# Reshaping a minibinder against a NarL/FixJ family response regulator

The target, a DNA-binding response regulator from Actinomycetes: MASLTERETEVLACLGEGMTNGQIAGRLCLSEATVKGHVSRLLEKLGCDNRTRAGLLAYEAGLR

The starting 85-residue minibinder: SSPAESLRRLKNALKKAKIILRFAVEGANGTDDPDEIRNILNYGDRQMDKVVARFEASGPSKKQKKAVKKFAKKAKKKFKKLKKR

Co-folded model of the target and the binder:
């Protein structure tokens, strides 16, 4: 499994807080399109088929 | 088990159930892709079933079991409603 980049890790932590792409974009000062790209790549790296699963994994791991 | 430990298990079960509901609803509302919406809500439904089963296996009182089942039933109804859109 490929490791997450620093930005992907930040986005994953935000997913663990239950944030939308718009909220993440505002928090990290990125466009929503850029956030969607990060979400797509981190889901592939984690083997998750949806963002809610990734968010719950992050929540359980204490990344929130 | 002690009454404090039993209460802690109830609080943890309800907290996890509320988080599953929140993340599934927010995830489903954050996309227009029908396949992704269905996957998120089905996942939330399965996770809700797991929370109920694990909590019931811990030996809760009848009142505690009812409280968790009531929350889970409400959440599953919400998932079903969102899947119909």
């Amino acid at each position: 499994m490929a490791s997450l980049t620093e930005r992907e890790t930040e986005v994953l932590a935000c997913l663990g807080e239950g944030m939308t792409n718009g909220q993440i974009a505002g928090r990290l000062c990125l466009s929503e399109a850029t956030v969607k790209g990060h979400v797509s790549r981190l889901l592939e790296k984690l083997g998750c088929d949806n963002r809610t699963r990734a968010g719950l994994l992050a929540y359980e791991a204490g990344l929130r | 088990s002690s009454p404090a430990e039993s209460l802690r298990r109830l609080k943890n079960a309800l907290k996890k159930a509320k988080i599953i509901l929140r993340f599934a609803v927010e995830g489903a509302n954050g996309t227009d892709d029908p396949d992704e919406i269905r996957n998120i809500l089905n996942y939330g439904d399965r996770q809700m079933d797991k929370v109920v089963a694990r909590f019931e296996a811990s030996g809760p009182s009848k009142k505690q079991k009812k409280a968790v089942k009531k929350f889970a039933k409400k959440a599953k109804k919400k998932f079903k409603k969102l899947k119909k859109r």

The site was a largely helical patch around the target's Thr52, Leu56 and Tyr59, bordered by Glu17 and Gly18. From the binder's first helix, Ile19, Ile20 and Phe23 lay against it, while Lys16 formed a salt bridge with the target's Glu60. The second helix contributed Ile40 and Tyr43.

All structures and outcomes here were computed, and none was tested experimentally. Each mutant was compared with the reference, the best design up to that point.

## 1. Arg22Phe and Phe23Arg

For predicted binding, Arg22Phe with Phe23Arg was a large step backward. Arg22 had hydrogen-bonded to the target's Glu17 backbone, and Phe23 had lain among its Gly18, Gly55, Leu56 and Tyr59. The mutant could not be placed reliably. A long, charged side chain may have suited that hollow poorly, although either replacement could have been responsible.

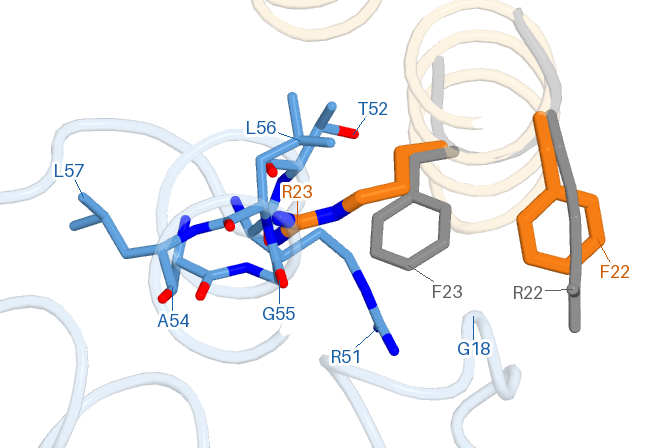
Arg22Phe and Phe23Arg laid onto the earlier pose near target Gly18, Thr52 and Leu56, with old side chains gray, new ones orange and target residues blue. The close-ups each come from a single predicted structure, whose polar contacts are dashed; the text goes by what most predictions agree on, which may be fewer bonds.

## 2. Lys15Asn and Ile20Val

Lys15Asn with Ile20Val was evaluated, and the predicted effect was neutral. Asn15 removed a positive charge near the target's Arg64 and grazed its Tyr59, while the shorter Val20 gave up most of the contact with its Leu56. Relieved repulsion may have offset weaker packing, or neither mattered much.

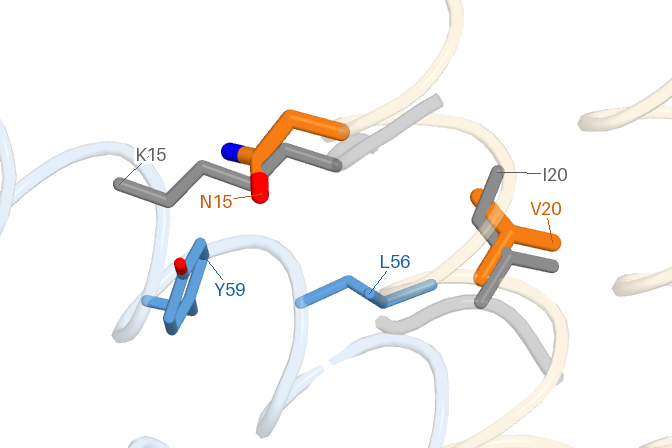
Lys15Asn and Ile20Val beside target Leu56 and Tyr59.

## 3. Ala24Gly

The Ala24Gly mutant was predicted to bind about as well as the reference. Both residues only brushed the target's Thr52, so the methyl group apparently contributed little. A new hydrogen bond from the binder's Gly30 backbone to the target's Arg51 brought no clear benefit.

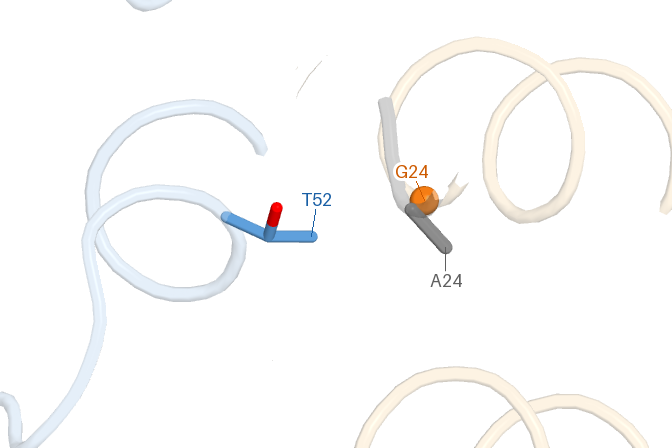
Ala24Gly beside target Thr52.

## 4. Lys15Tyr and Phe23Met

Lys15Tyr with Phe23Met was a step backward in modelled binding. No dependable placement emerged. Flexible methionine may have reproduced the ring's contacts around the target's Gly55 and Leu56 poorly, but the bulky Tyr15 could also have contributed.

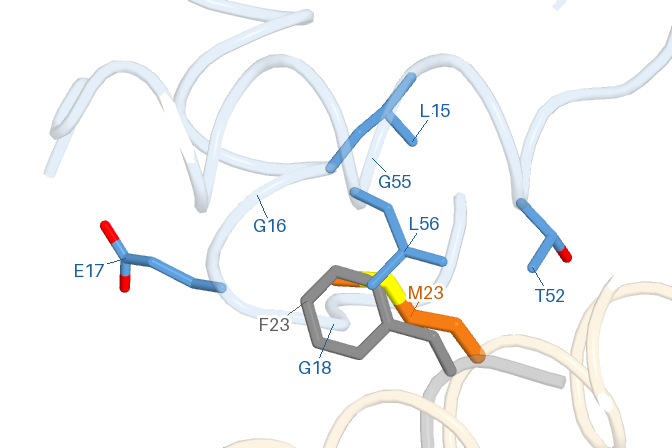
Phe23Met among target Gly16, Gly18, Gly55 and Leu56.

## 5. Ile40Thr and Tyr43Leu

For Ile40Thr with Tyr43Leu, the prediction was strongly unfavorable. Ile40 had rested against the target's Asn50 and Thr52, and Tyr43 across its Thr52, Arg53 and Leu56. The mutant's position became uncertain, perhaps because two smaller side chains left the second helix with too little support.

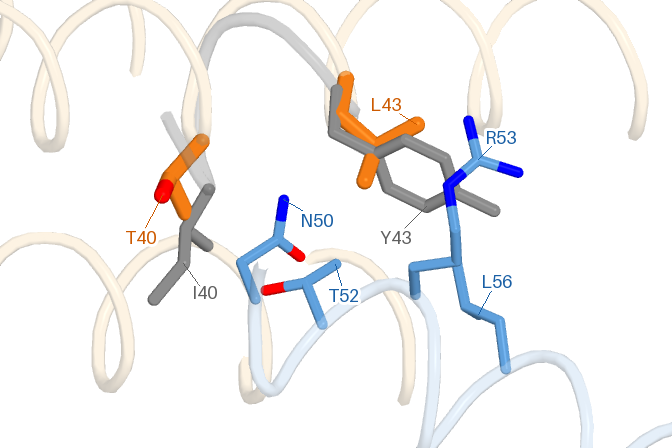
Ile40Thr and Tyr43Leu near target Asn50, Thr52, Arg53 and Leu56.

## 6. Arg22Gln and Phe23Trp

The Arg22Gln and Phe23Trp mutant was expected to bind much worse, and had no convincing bound arrangement. Tryptophan may have been too large for the space by the target's Gly18 and Gly55, while glutamine might not have preserved Arg22's hydrogen bond to the target backbone.

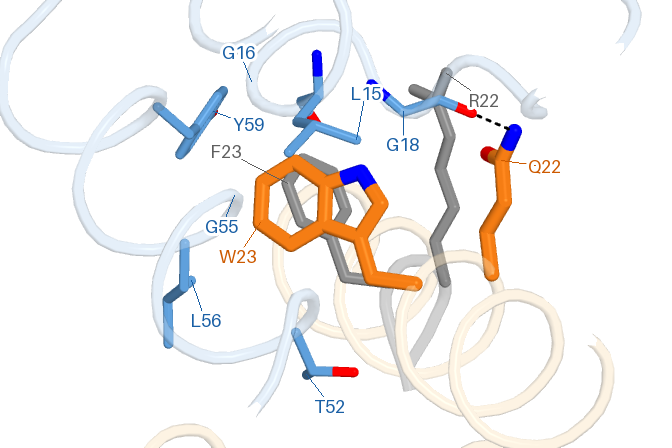
Arg22Gln and Phe23Trp near target Gly18, Gly55 and Tyr59.

## 7. Gly30Asp

In predicted binding, Gly30Asp was an improvement. Glycine had made no steady contact. Aspartate touched the target's Thr20, hydrogen-bonded to its Asn21 backbone and formed a salt bridge with its Arg51. A short carboxylate seemed well matched to a spot offering both a backbone donor and a positive charge. This mutant became the reference.

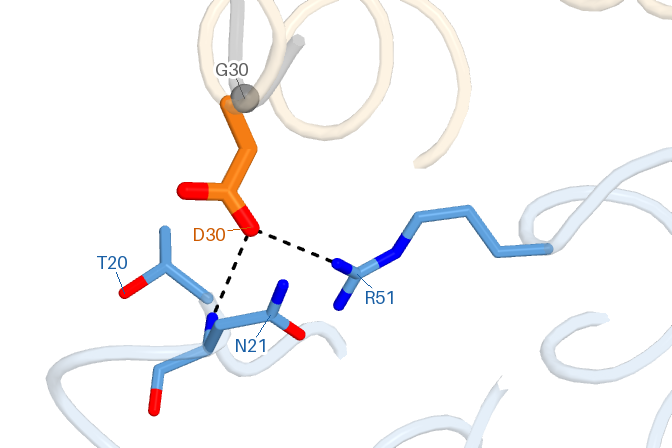
Gly30Asp with target Thr20, Asn21 and Arg51.

## 8. Ile20Lys and Glu26Leu

The computed verdict on Ile20Lys with Glu26Leu was strongly unfavorable. Ile20 had leaned on the target's Leu56, and Glu26 had just reached its Gly18. The mutant found no reliable placement, plausibly because it brought a charge to a nonpolar contact and a hydrocarbon side chain to a polar loop.

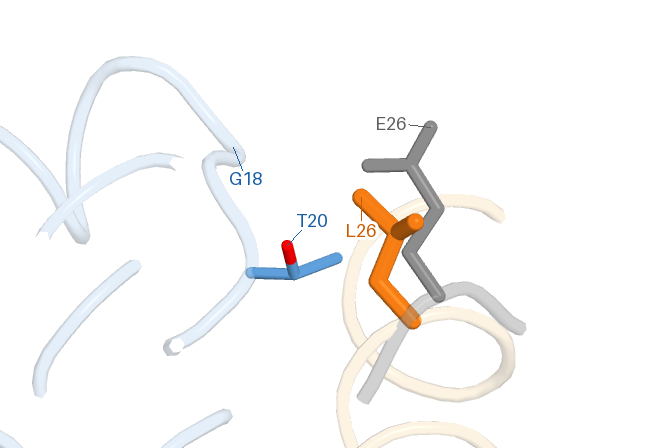
Glu26Leu near target Gly18 and Thr20.

## 9. Ile19Thr and Tyr43Asn

With Ile19Thr and Tyr43Asn, the binder was predicted to hold the target far less well, and its position was unresolved. Both replacements were smaller and more polar, which probably weakened the cover that Ile19 had given the target's Tyr59, that Tyr43 had given its Arg53 and Leu56, or both.

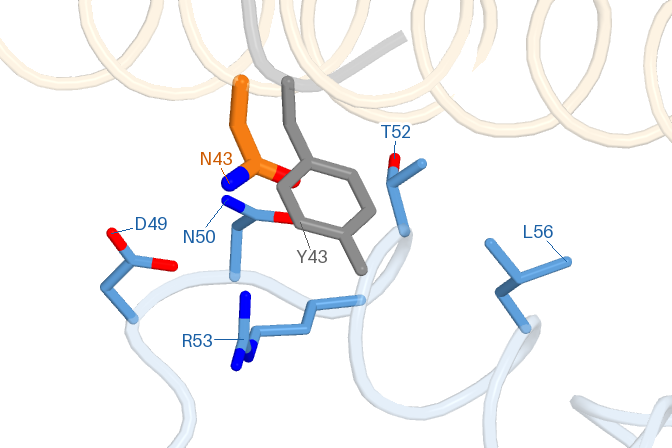
Tyr43Asn near target Asn50, Thr52, Arg53 and Leu56.

## 10. Asn12Phe and Glu26Gln

Asn12Phe with Glu26Gln was a gain in modelled binding. Position 12 made no steady contact before or after. Gln26, however, settled along the target's Gly18, Met19 and Thr20 and hydrogen-bonded to the Gly18 backbone. An amide can donate to a backbone carbonyl where a carboxylate cannot, a plausible explanation that the paired replacements left unproven. Both were carried forward.

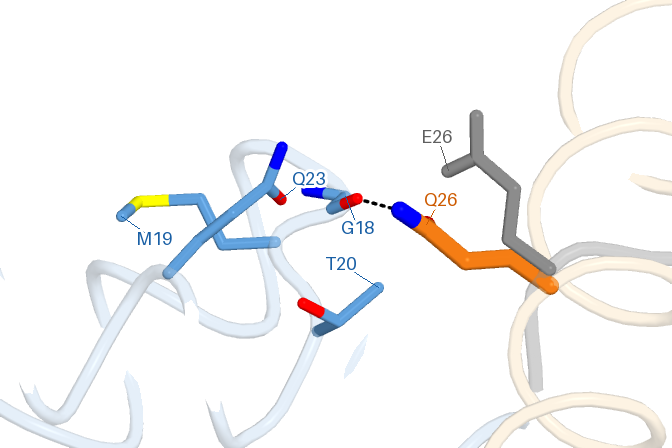
Glu26Gln beside target Gly18, Met19 and Thr20.

## 11. Ile19Val and Phe23Asn

The prediction for Ile19Val with Phe23Asn was strongly favorable. Asn23 gave up the ring's broad contact but hydrogen-bonded to the target's Leu15 backbone and Arg51, and nestled against its Thr52. Val19 kept the target's Tyr59 and added its Gly55.

The binder also shifted: its Phe12 and Lys15 met the target's Tyr59, and its Lys16 met Leu56, while its Asp30 left the target's Thr20 and Asn21 backbone. The smaller side chains may together have let the helix reseat, with asparagine satisfying polar groups in the hollow. This pair entered the reference.

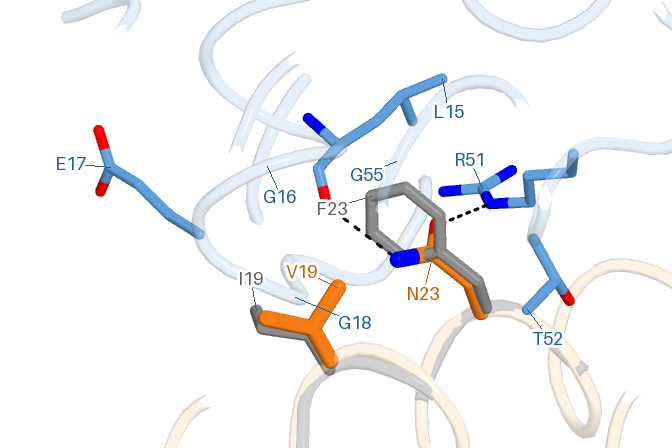
Ile19Val and Phe23Asn near target Leu15, Arg51, Thr52 and Gly55, with the old binder laid onto the new pose.

## 12. Ala24Phe and Gln26Leu

The Ala24Phe and Gln26Leu mutant was expected to bind far worse, and could not be positioned with any certainty. In the reference, the Ala24 backbone hydrogen-bonded to the target's Thr52, and Gln26 to its Asn21 backbone. A ring may have crowded the first contact, and leucine's side chain could not supply the second.

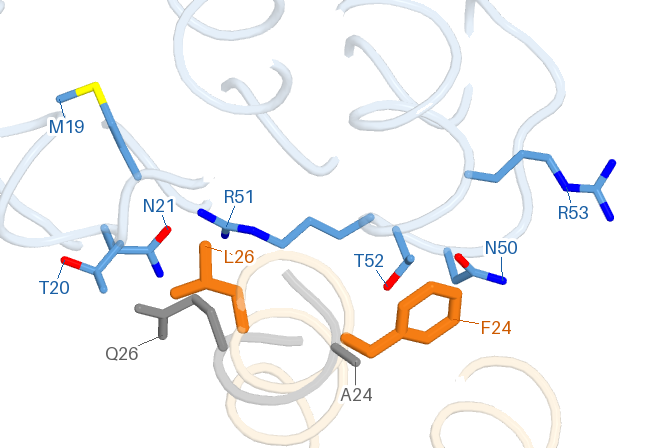
Ala24Phe and Gln26Leu laid onto the earlier pose near target Thr20, Asn21, Arg51 and Thr52.

## 13. Phe12Tyr and Lys15Gln

Phe12Tyr with Lys15Gln was neither a gain nor a loss in predicted binding. Both positions stayed against the target's Tyr59; Tyr12 added its Leu63, and Gln15 lost its Glu17. This edge seemed tolerant of modest changes, and the reference was retained.

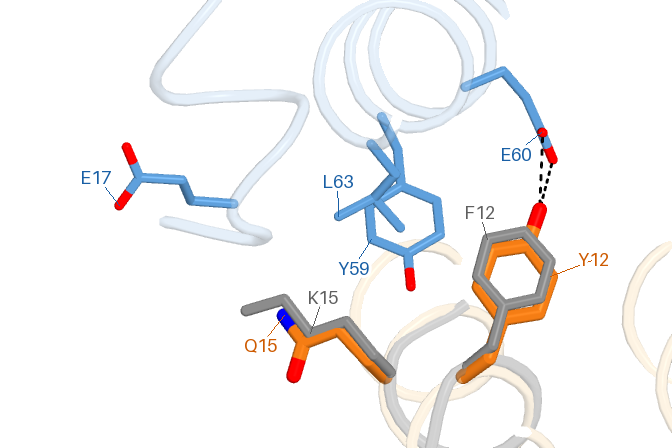
Phe12Tyr and Lys15Gln near target Glu17, Tyr59 and Leu63.

## 14. Gln26Asn and Ile40Leu

Gln26Asn with Ile40Leu received a strongly unfavorable prediction. Asn26 still touched the target's Thr20, but bonded to its Gly18 backbone and no longer reached its Asn21 or Arg51. The binder's Asp30 also lost the target's Lys36. Leu40 made fuller contact with the target's Asn50, so the shortened amide was the likelier cause, though it was not tested alone.

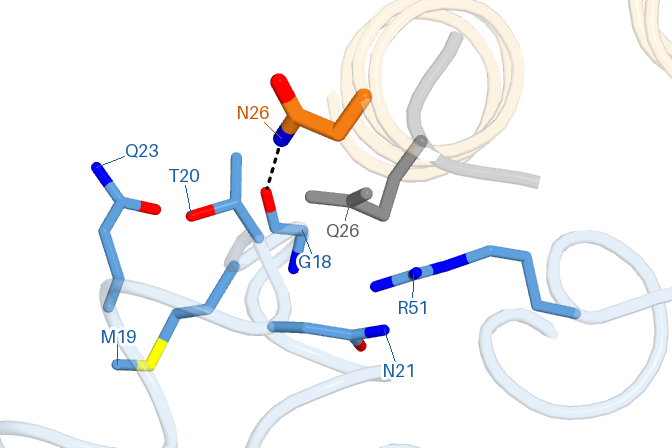
Gln26Asn near target Gly18, Thr20, Asn21 and Arg51.

## 15. Val19Ala and Gln47Met

The mutant carrying Val19Ala and Gln47Met was predicted to bind much more weakly. Ala19 lost the target's Gly55 and Tyr59 and only skimmed its Gly16 to Gly18, while Met47 touched its Leu56 as glutamine had. The binder's Ile20 and Tyr43 also lost the target's Thr52 and Asn50, respectively. Alanine may have been too small to keep the helix seated.

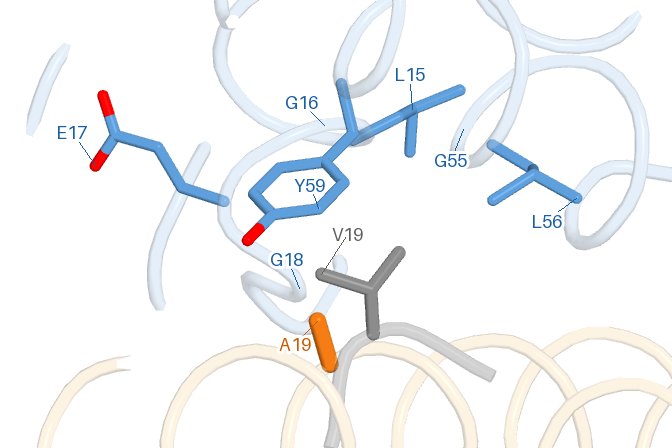
Val19Ala near target Gly16, Gly18, Gly55 and Tyr59.

## 16. Gln26Lys

Gln26Lys was a large setback for modelled binding, leaving no trustworthy placement. Gln26 had fitted against the target's Thr20, Asn21 and Arg51, bonding to the Asn21 backbone. Lysine cannot accept a hydrogen bond through its side chain, and probably brought an unwelcome positive charge close to that arginine.

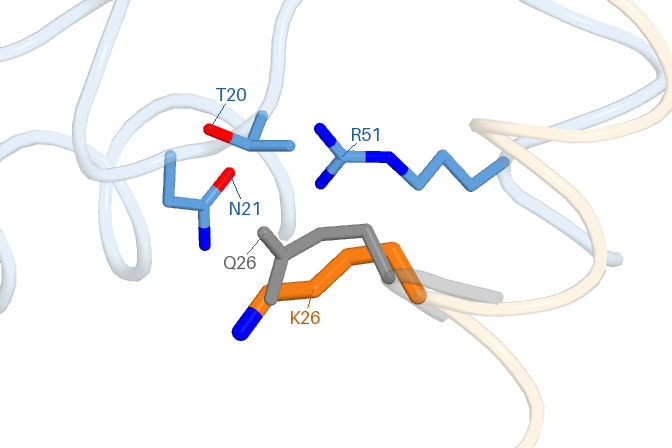
Gln26Lys near target Thr20, Asn21 and Arg51.

## What the target wants

The best design came from mutant 11 and carried Asn12Phe, Ile19Val, Phe23Asn, Glu26Gln and Gly30Asp. It was predicted to bind far better than the start, with a confidently modelled interface.

Its sequence: SSPAESLRRLKFALKKAKVILRNAVQGANDTDDPDEIRNILNYGDRQMDKVVARFEASGPSKKQKKAVKKFAKKAKKKFKKLKKR

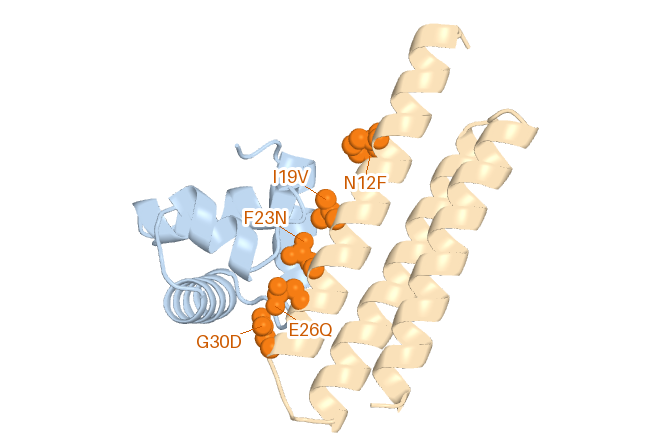
The final complex, with the target pale blue, the binder pale orange and side chains that differ from the start as orange spheres.

The predictions favored nonpolar contact over the target's Gly55, Leu56 and Tyr59, supplied by the binder's Phe12, Val19 and Ile20, with Lys16 pairing with the target's Glu60. On the second helix they favored keeping Tyr43 across the target's Asn50, Thr52 and Arg53. Binder positions 12 and 15 tolerated some variation.

Around the target's Arg51 and Asn21, they favored polar side chains of the right reach: a short amide at binder position 23, alongside Val19; a longer amide at 26; and a carboxylate at 30, which in the final model engaged the target's Asn21, Lys36 and Arg51.

The clearest thing to avoid was lysine at 26. The predictions also argued against leucine or asparagine there, arginine, methionine or tryptophan at 23, alanine or threonine at 19, lysine at 20, a ring at 24 and smaller residues at 43, though each of these was seen only together with another replacement.